Student: The target is the minor capsid protein from Eubacteriales, with this sequence: MSIIKALQDYLKTYGGMDMRPISEVLTDQTRENASSYALAPSGNGKTVTDIVGNKTFENNYVFYAKEAVADEIDRQENYDFLEDLSDWLDEQNDAGNLPELPGQYEAESLEVSNVLLFDIDEDGTGLYQVQIKLILTKKKG

The starting minibinder is: SNEAEALQQAILNAPPSERLYYIAKYILYIIKDEKEQFLEQGAITKEDAEEAEKFLEKYIEELEQ

Structure prediction before any mutation:
Amino acid sequence: MSIIKALQDYLKTYGGMDMRPISEVLTDQTRENASSYALAPSGNGKTVTDIVGNKTFENNYVFYAKEAVADEIDRQENYDFLEDLSDWLDEQNDAGNLPELPGQYEAESLEVSNVLLFDIDEDGTGLYQVQIKLILTKKKG
Amino acid sequence: SNEAEALQQAILNAPPSERLYYIAKYILYIIKDEKEQFLEQGAITKEDAEEAEKFLEKYIEELEQ
């Protein structure tokens, strides 16, 4: 199991989201009103190694939500959903309820940032993006 | 990187009909450019990276026709 898979499983506990590979979410052009979600890694990650060789990583991800946006009510509901998700993640972080990571990895914090909306076609489909930063350590074996 | 920044600007400036194209290009670029670091960090698996690259490359090629 990978870190991104563990993070997907963690996010699914919020609302039973249909988590799919990013390639499928982007390329699925059906017009049915079905929400779908994916994580993808993003750049600018960091690695810090201490003097004894312990590593701390900053892994950046984008959470993508593909939603129908037929009217302003839909837009507001989608935005409310993502803000509720962000609040939930903050509460989980404050409580120390972090993803269980595979192998020698241990989650230290999970931070969320701005929600962005882009219309991606003329048929009333939007793609919402939430930036997620996972701070984690790798334990010695 | 300059390529990642250029693709982010393309996403921001593109009309709706072109945004998925630039998003797909951006994600593909990031996976390819940082693949070894992602694998070292365990951020994604080798199989996940190769599968995503294959589908995104195909999707991009179809749009460029």

Tutor: The structures here are predicted, and every change in binding comes from a computational model's assessment of them, with nothing measured.

Student: What happens when the binder takes two swaps, leucine 20 to arginine and glutamine 41 to threonine?

Tutor: That mutant scores about level with the start, which remains the baseline, our best design so far. Both positions are in the binder's second helix. Leu20 rests against the target's Leu26 and Ile120, whereas arginine makes a salt bridge to target Asp121. Thr41 keeps glutamine's contact with target Phe57, but its hydrogen bond goes to Asn59 instead of Thr47. Gains and losses may cancel.

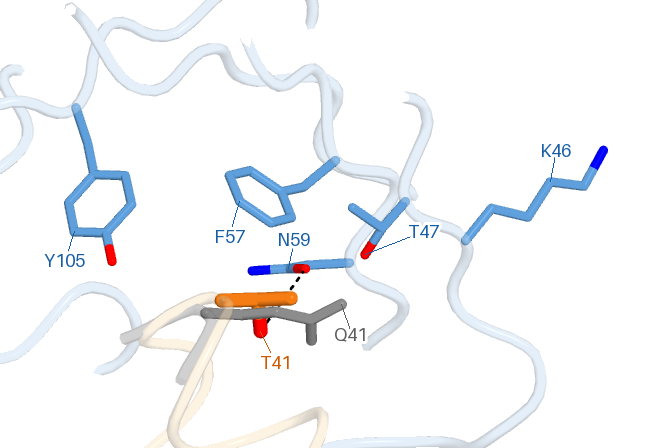
Glutamine 41 to threonine, with the old side chain gray, the new one orange, and target residues including Thr47, Phe57 and Asn59 blue. Each close-up shows one of several predicted models, with close polar atoms joined by dashes; the text follows the consensus of the predictions, so the two can differ.

Student: And phenylalanine 55 to alanine, in the third helix?

Tutor: It is predicted to bind far better, and becomes the baseline. The phenylalanine ring lies against target Ser23, which alanine hardly reaches. Elsewhere, binder Gln41 trades its hydrogen bond to target Thr47 for bonds to Asn59 and the backbone of Lys46 and Glu58. A bulky ring against a small polar residue may keep the binder from settling into place.

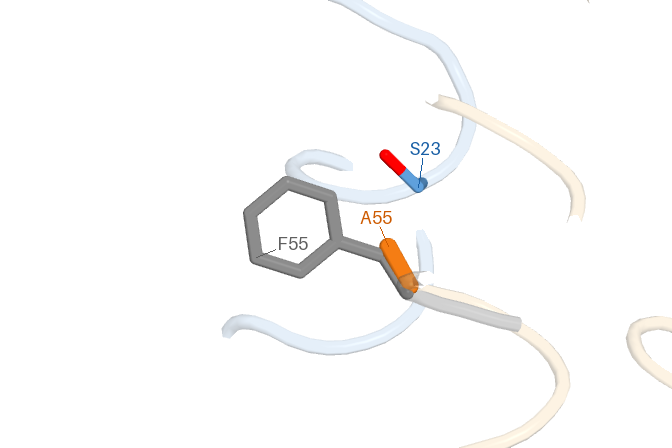
Phenylalanine 55 to alanine, beside target Ser23.

Student: With Ala55 in place, what about glycine 42 to tyrosine and threonine 45 to serine?

Tutor: The pair scores far below the baseline. Both sit in the loop after the binder's second helix. Glycine only brushes the target, while tyrosine presses against its Pro41, Asn59 and Tyr61 and hydrogen bonds to its backbone. Ser45 loses a faint contact with target Ser2. Farther off, binder Ile23 leaves target Leu127, and Ile27 leaves target Tyr64. The large ring may shift the binder, or the loop may need glycine's flexibility, but the two swaps aren't separated.

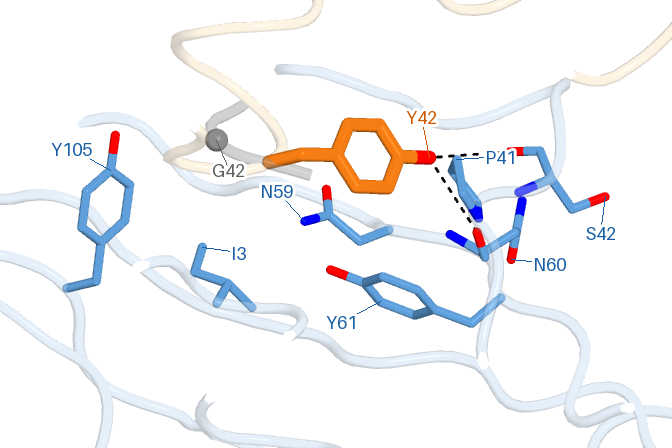
Glycine 42 to tyrosine, among target Ile3, Pro41, Asn59 and Tyr61.

Student: How does leucine 20 to arginine do alone?

Tutor: By the model, it is less likely to bind. Arg20 forms a salt bridge with target Asp121 and hydrogen bonds to Thr125 and the Leu26 backbone. However, it gives up leucine's hydrophobic contact with target Ile120 and brings a positive charge near target Lys66. In this setting, those costs seem to outweigh the new bonds.

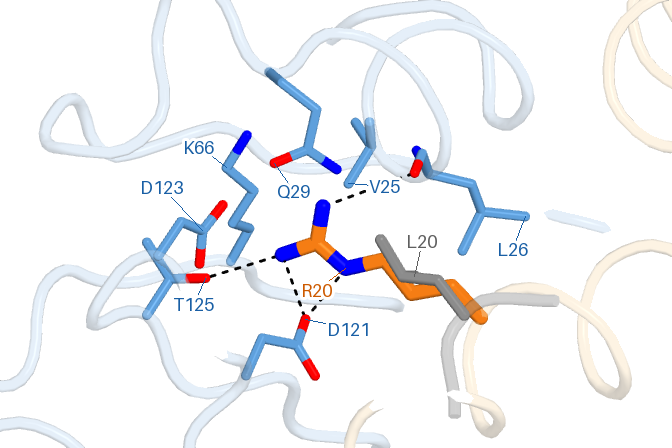
Leucine 20 to arginine, with target Leu26, Lys66, Asp121 and Thr125.

Student: What about its neighbor, arginine 19 to glutamine?

Tutor: That mutant is predicted to bind worse. Both side chains lie against target Phe118, but only arginine hydrogen bonds to the backbone of target Asp119. Glutamine may be too short to do both jobs. Binder Gln41 also loses bonds to target Glu58 and Asn59, regaining the one to Thr47.

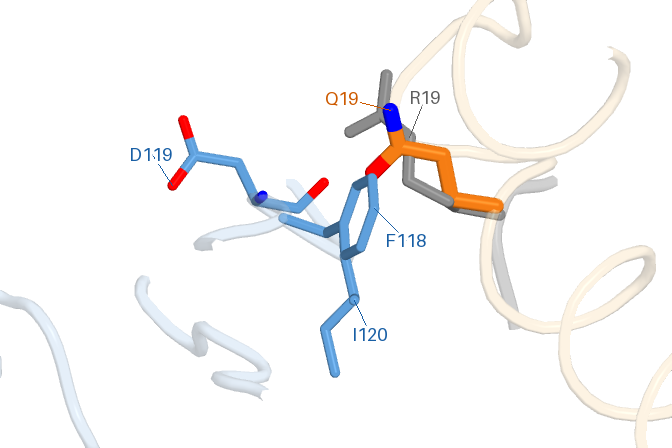
Arginine 19 to glutamine, next to target Phe118, Asp119 and Ile120.

Student: Suppose we combine proline 16 to tryptophan with glycine 42 to aspartate.

Tutor: Together they score below the baseline. At the start of the second helix, Pro16 touches target Asp119 and Asp121, while tryptophan covers Ile120, Asp121 and Glu122. The binder's Asp42 meets target Tyr105 and makes a backbone hydrogen bond with Ile3. But binder Arg19 loses its bond to target Asp119. Proline and glycine both shape a backbone in unusual ways, so replacing either could be responsible.

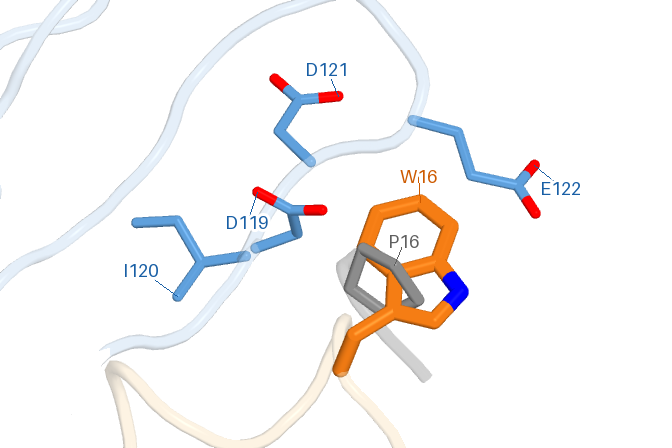
Proline 16 to tryptophan, along target Asp119 through Glu122.

Student: And leucine 20 to phenylalanine?

Tutor: The model rates it less likely to bind. The ring keeps leucine's contacts with target Leu26 and Ile120 and adds Lys66 and Leu127. Meanwhile, binder Pro16 slides from target Asp119 to Ile120, and Gln41 loses its bond to target Glu58. The extra bulk may disturb the fit elsewhere.

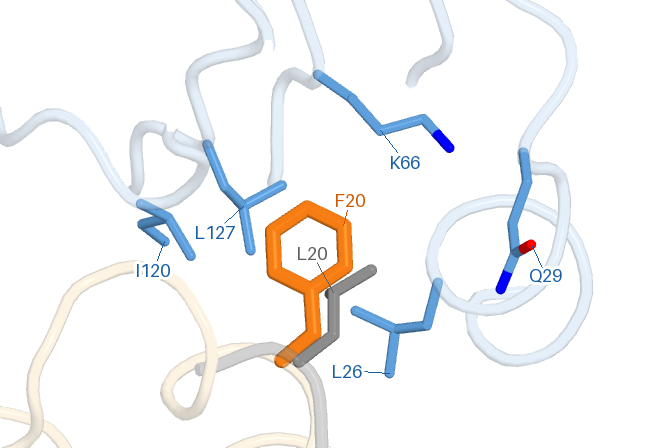
Leucine 20 to phenylalanine, among target Leu26, Lys66, Ile120 and Leu127.

Student: What does isoleucine 11 to leucine do in the first helix?

Tutor: Predicted binding is essentially unchanged, so the baseline keeps isoleucine. Either residue leans on target Phe118, and their similar size and hydrophobic character probably make them interchangeable here.

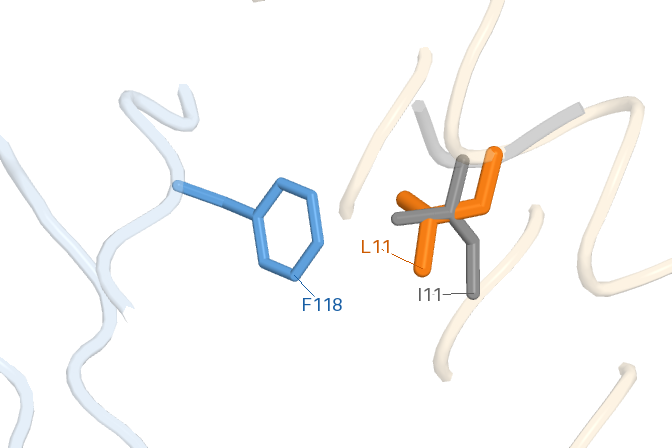
Isoleucine 11 to leucine, beside target Phe118.

Student: How about isoleucine 23 to leucine with alanine 24 to isoleucine?

Tutor: This mutant scores about the same as the baseline and isn't carried forward. In the second helix, Leu23 keeps target Leu127 but lets go of Leu26, which the larger Ile24 now contacts more fully than alanine does. Binder Ile27 also loses target Ile22. Hydrophobic contact appears to be redistributed with little net gain.

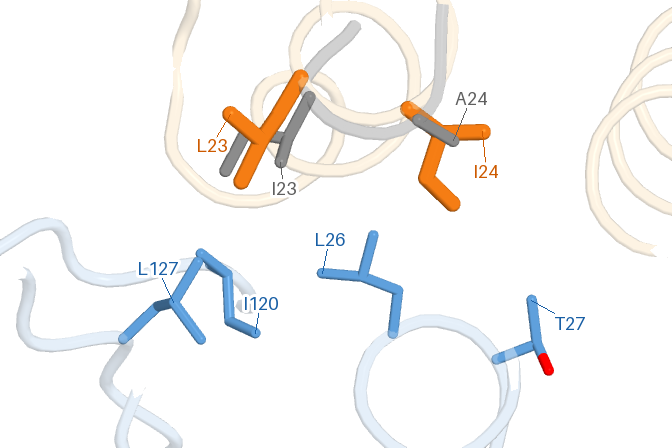
Isoleucine 23 to leucine and alanine 24 to isoleucine, with target Leu26, Thr27, Ile120 and Leu127.

Student: What comes of arginine 19 to leucine plus isoleucine 30 to serine?

Tutor: It is predicted to bind far worse. Leu19 still touches target Phe118, but its side chain cannot hydrogen bond to Asp119. Farther along the same helix, Ile30 sits against target Ser42, whereas the smaller serine only grazes Gly43. Each swap removes a contact, and their shares of the damage are unknown.

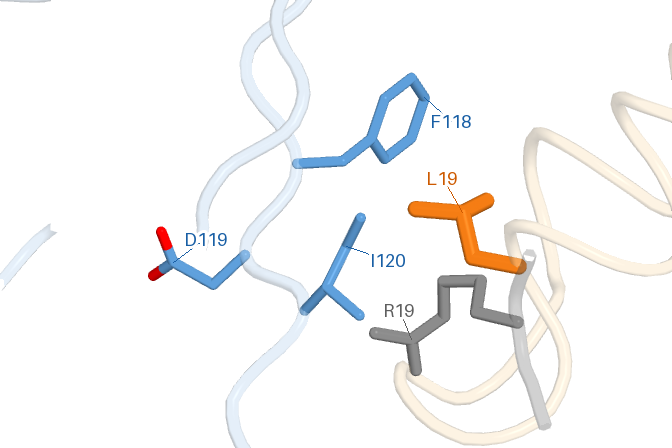
Arginine 19 to leucine, near target Phe118, Asp119 and Ile120.

Student: And arginine 19 to lysine, together with glutamine 41 to threonine?

Tutor: That scores below the baseline. Lysine preserves the charge and the contact with target Phe118, yet it too misses the Asp119 backbone, suggesting that arginine's longer, forked side chain matters. Thr41 retains target Phe57 and a bond to Asn59, but lacks glutamine's bonds to the Lys46 and Glu58 backbone. Either loss could contribute.

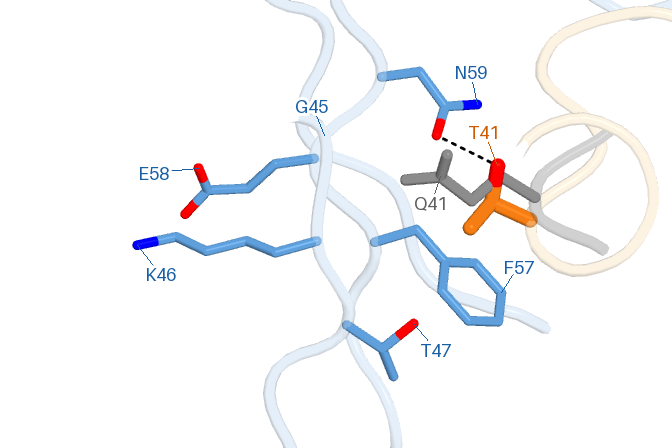
Glutamine 41 to threonine, with target Lys46, Phe57, Glu58 and Asn59.

Student: What about aspartate 48 to glutamate, in the third helix?

Tutor: By the model, this mutant is more likely to bind, and it becomes the baseline. Aspartate only skims target Ile4, while glutamate hydrogen bonds to target Ser2. The charge is the same, so the extra carbon probably supplies the reach. Binder Pro16 also picks up target Ile120.

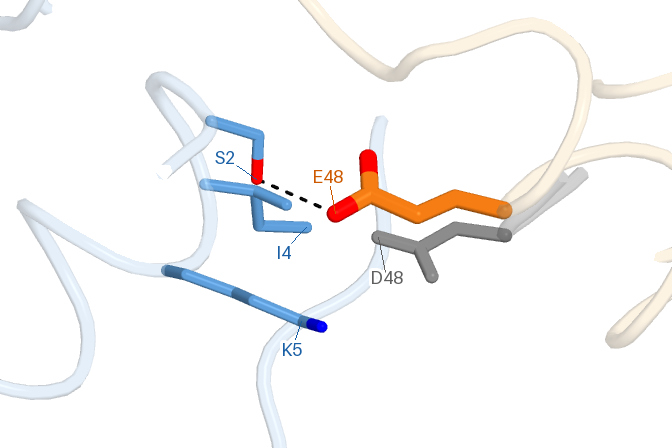
Aspartate 48 to glutamate, near target Ser2, Ile4 and Lys5.

Student: On top of Ala55 and Glu48, how do proline 16 to arginine and glutamine 37 to arginine fare?

Tutor: They score far below the baseline. Arg16 keeps proline's target neighbors and adds a salt bridge to Asp119. Later in the second helix, position 37 stays at the fringe of target Gly45 and Lys46 with either side chain. Other contacts shuffle, with binder Ile23 losing target Leu127 and Gln41 losing its bond to target Lys46. These changes don't clearly explain so large a drop.

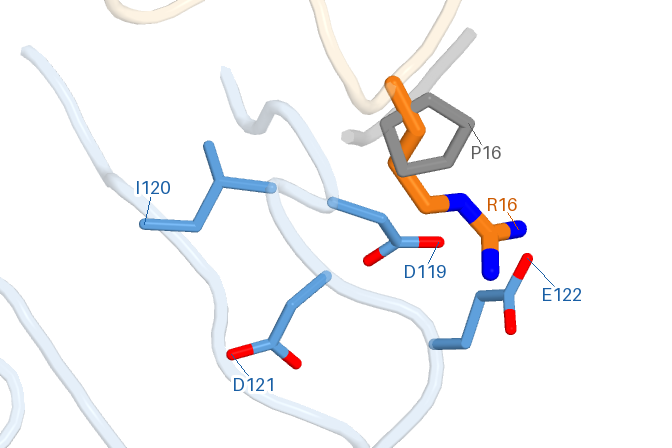
Proline 16 to arginine, alongside target Asp119 through Glu122.

Student: And isoleucine 11 to tyrosine?

Tutor: It is predicted to bind about equally well, so isoleucine stays. Tyrosine rests on target Phe118 just as isoleucine and leucine do. That spot seems to accept several large side chains, with no evident benefit from a ring.

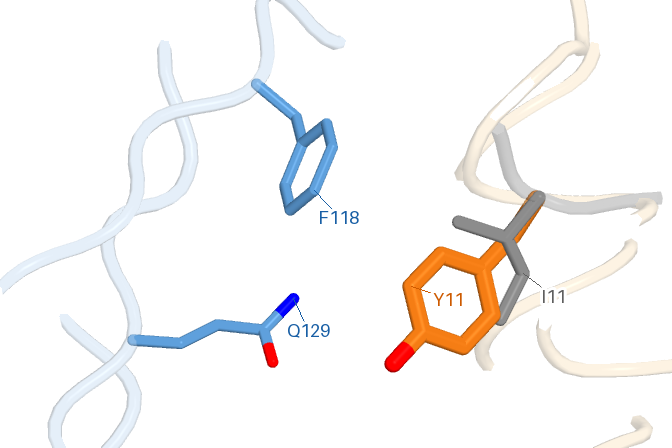
Isoleucine 11 to tyrosine, with target Phe118 and Gln129.

Student: What if leucine 20 to arginine comes with glutamate 34 to asparagine?

Tutor: The combination scores above the baseline and takes its place. Here Arg20 retains leucine's contact with target Ile120 and hydrogen bonds to the backbone of both Leu26 and Ile120, though it remains near Lys66. Binder Arg19 also gains target Ile120. In the same helix, Asn34 drops glutamate's bond to the backbone of target Asn44 and scarcely meets Gly43. Since Arg20 alone scores below an earlier baseline, its value seems to depend on context. Asn34, or the Glu48 now present, may let it sit differently, but neither new swap can take the credit alone.

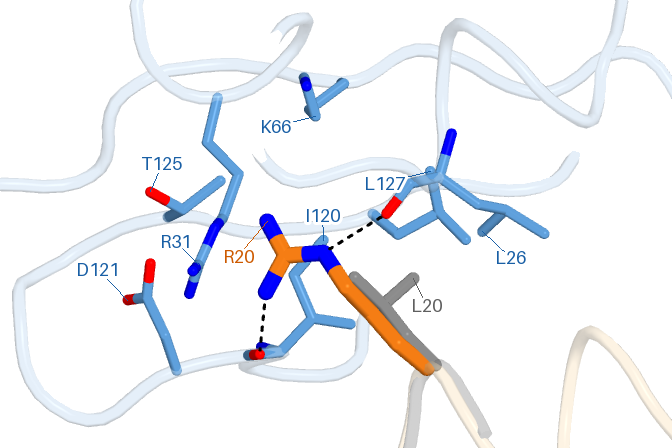
Leucine 20 to arginine, among target Leu26, Lys66, Ile120 and Asp121.

Student: From there, what about glutamine 9 to lysine and glutamine 41 to threonine?

Tutor: The model finds that mutant about as likely to bind, and the baseline stands. Position 9, in the first helix, has no lasting contact with the target either way. Thr41 holds on to target Phe57 and Asn59 while losing the bonds to the Lys46 and Glu58 backbone, so those bonds look dispensable here.

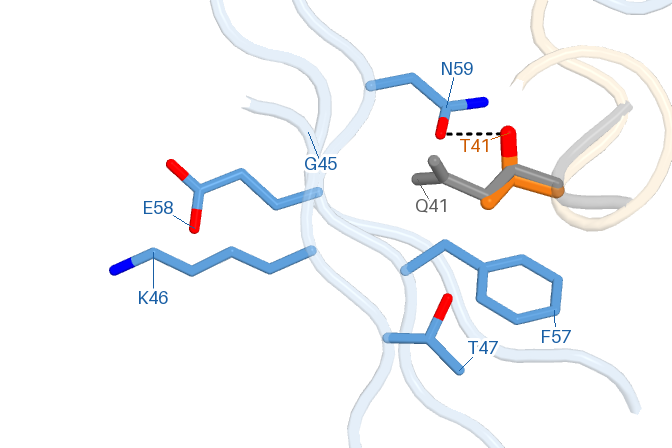
Glutamine 41 to threonine, beside target Lys46, Phe57, Glu58 and Asn59.

Student: And isoleucine 27 to tryptophan?

Tutor: It is predicted to bind worse. From the middle of the second helix, Ile27 touches target Ile22 and Tyr64. Tryptophan keeps Tyr64, hydrogen bonds to it, and spreads over the target's Ala40, Pro41, Ser42 and Val62, but leaves Ile22. A compact branched side chain may suit this space better, even though the ring touches more.

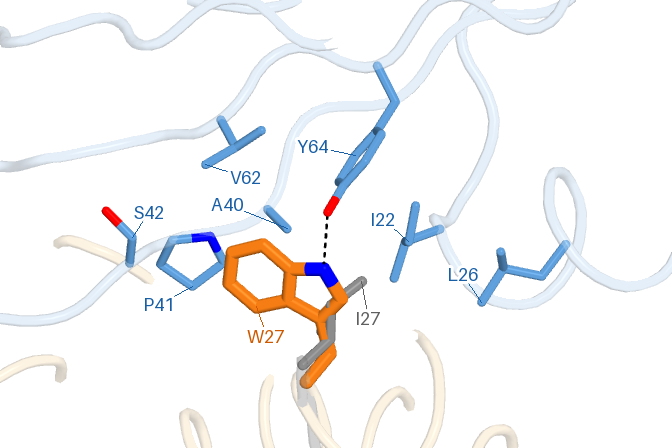
Isoleucine 27 to tryptophan, with target Ile22, Ala40, Pro41, Ser42, Val62 and Tyr64.

Student: Which design comes out best overall?

Tutor: The one combining leucine 20 to arginine, glutamate 34 to asparagine, aspartate 48 to glutamate and phenylalanine 55 to alanine. It is predicted to bind far better than the start, and the model is confident in its interface.

Its sequence is: SNEAEALQQAILNAPPSERRYYIAKYILYIIKDNKEQFLEQGAITKEEAEEAEKALEKYIEELEQ

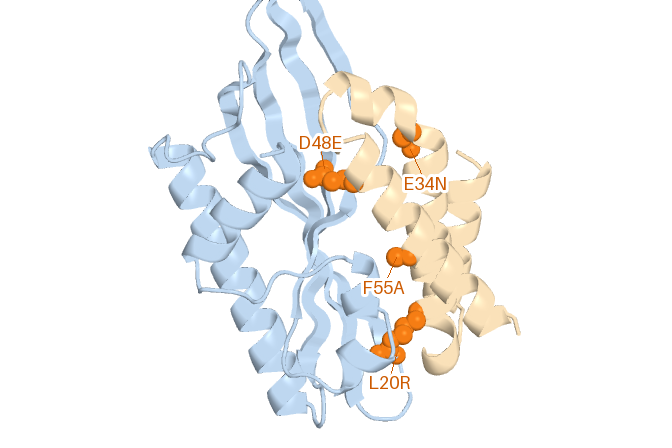
The whole final complex, with the target pale blue, the binder pale orange, and side chains that differ from the start as orange spheres.

Student: So what does this target want from a binder?

Tutor: The predictions favor an interface carried mainly by the binder's second helix. Its hydrophobic Ile23 and Ile27 meet the target's Leu26, Leu127, Ile22 and Tyr64, while binder Ile30, Phe38 and the loop's Ile44 cover the area around target Pro41 and Ser42. Binder positions 11 and 12 supply hydrophobic contact with target Phe118, with some freedom at 11.

Among polar residues, they favor arginine at 19 to reach the backbone of target Asp119, and glutamate at 48 to reach target Ser2. Position 41 bonds to target Asn59 as glutamine or threonine. Arginine at 20 is favored only in the design that also has Asn34 and Glu48.

They also favor a small side chain at 55, and disfavor aromatic rings at 20 and 27. Pro16 and Gly42 look safest left alone, although their replacements appear only in paired swaps. On this surface, extra bulk often adds contacts while lowering predicted binding.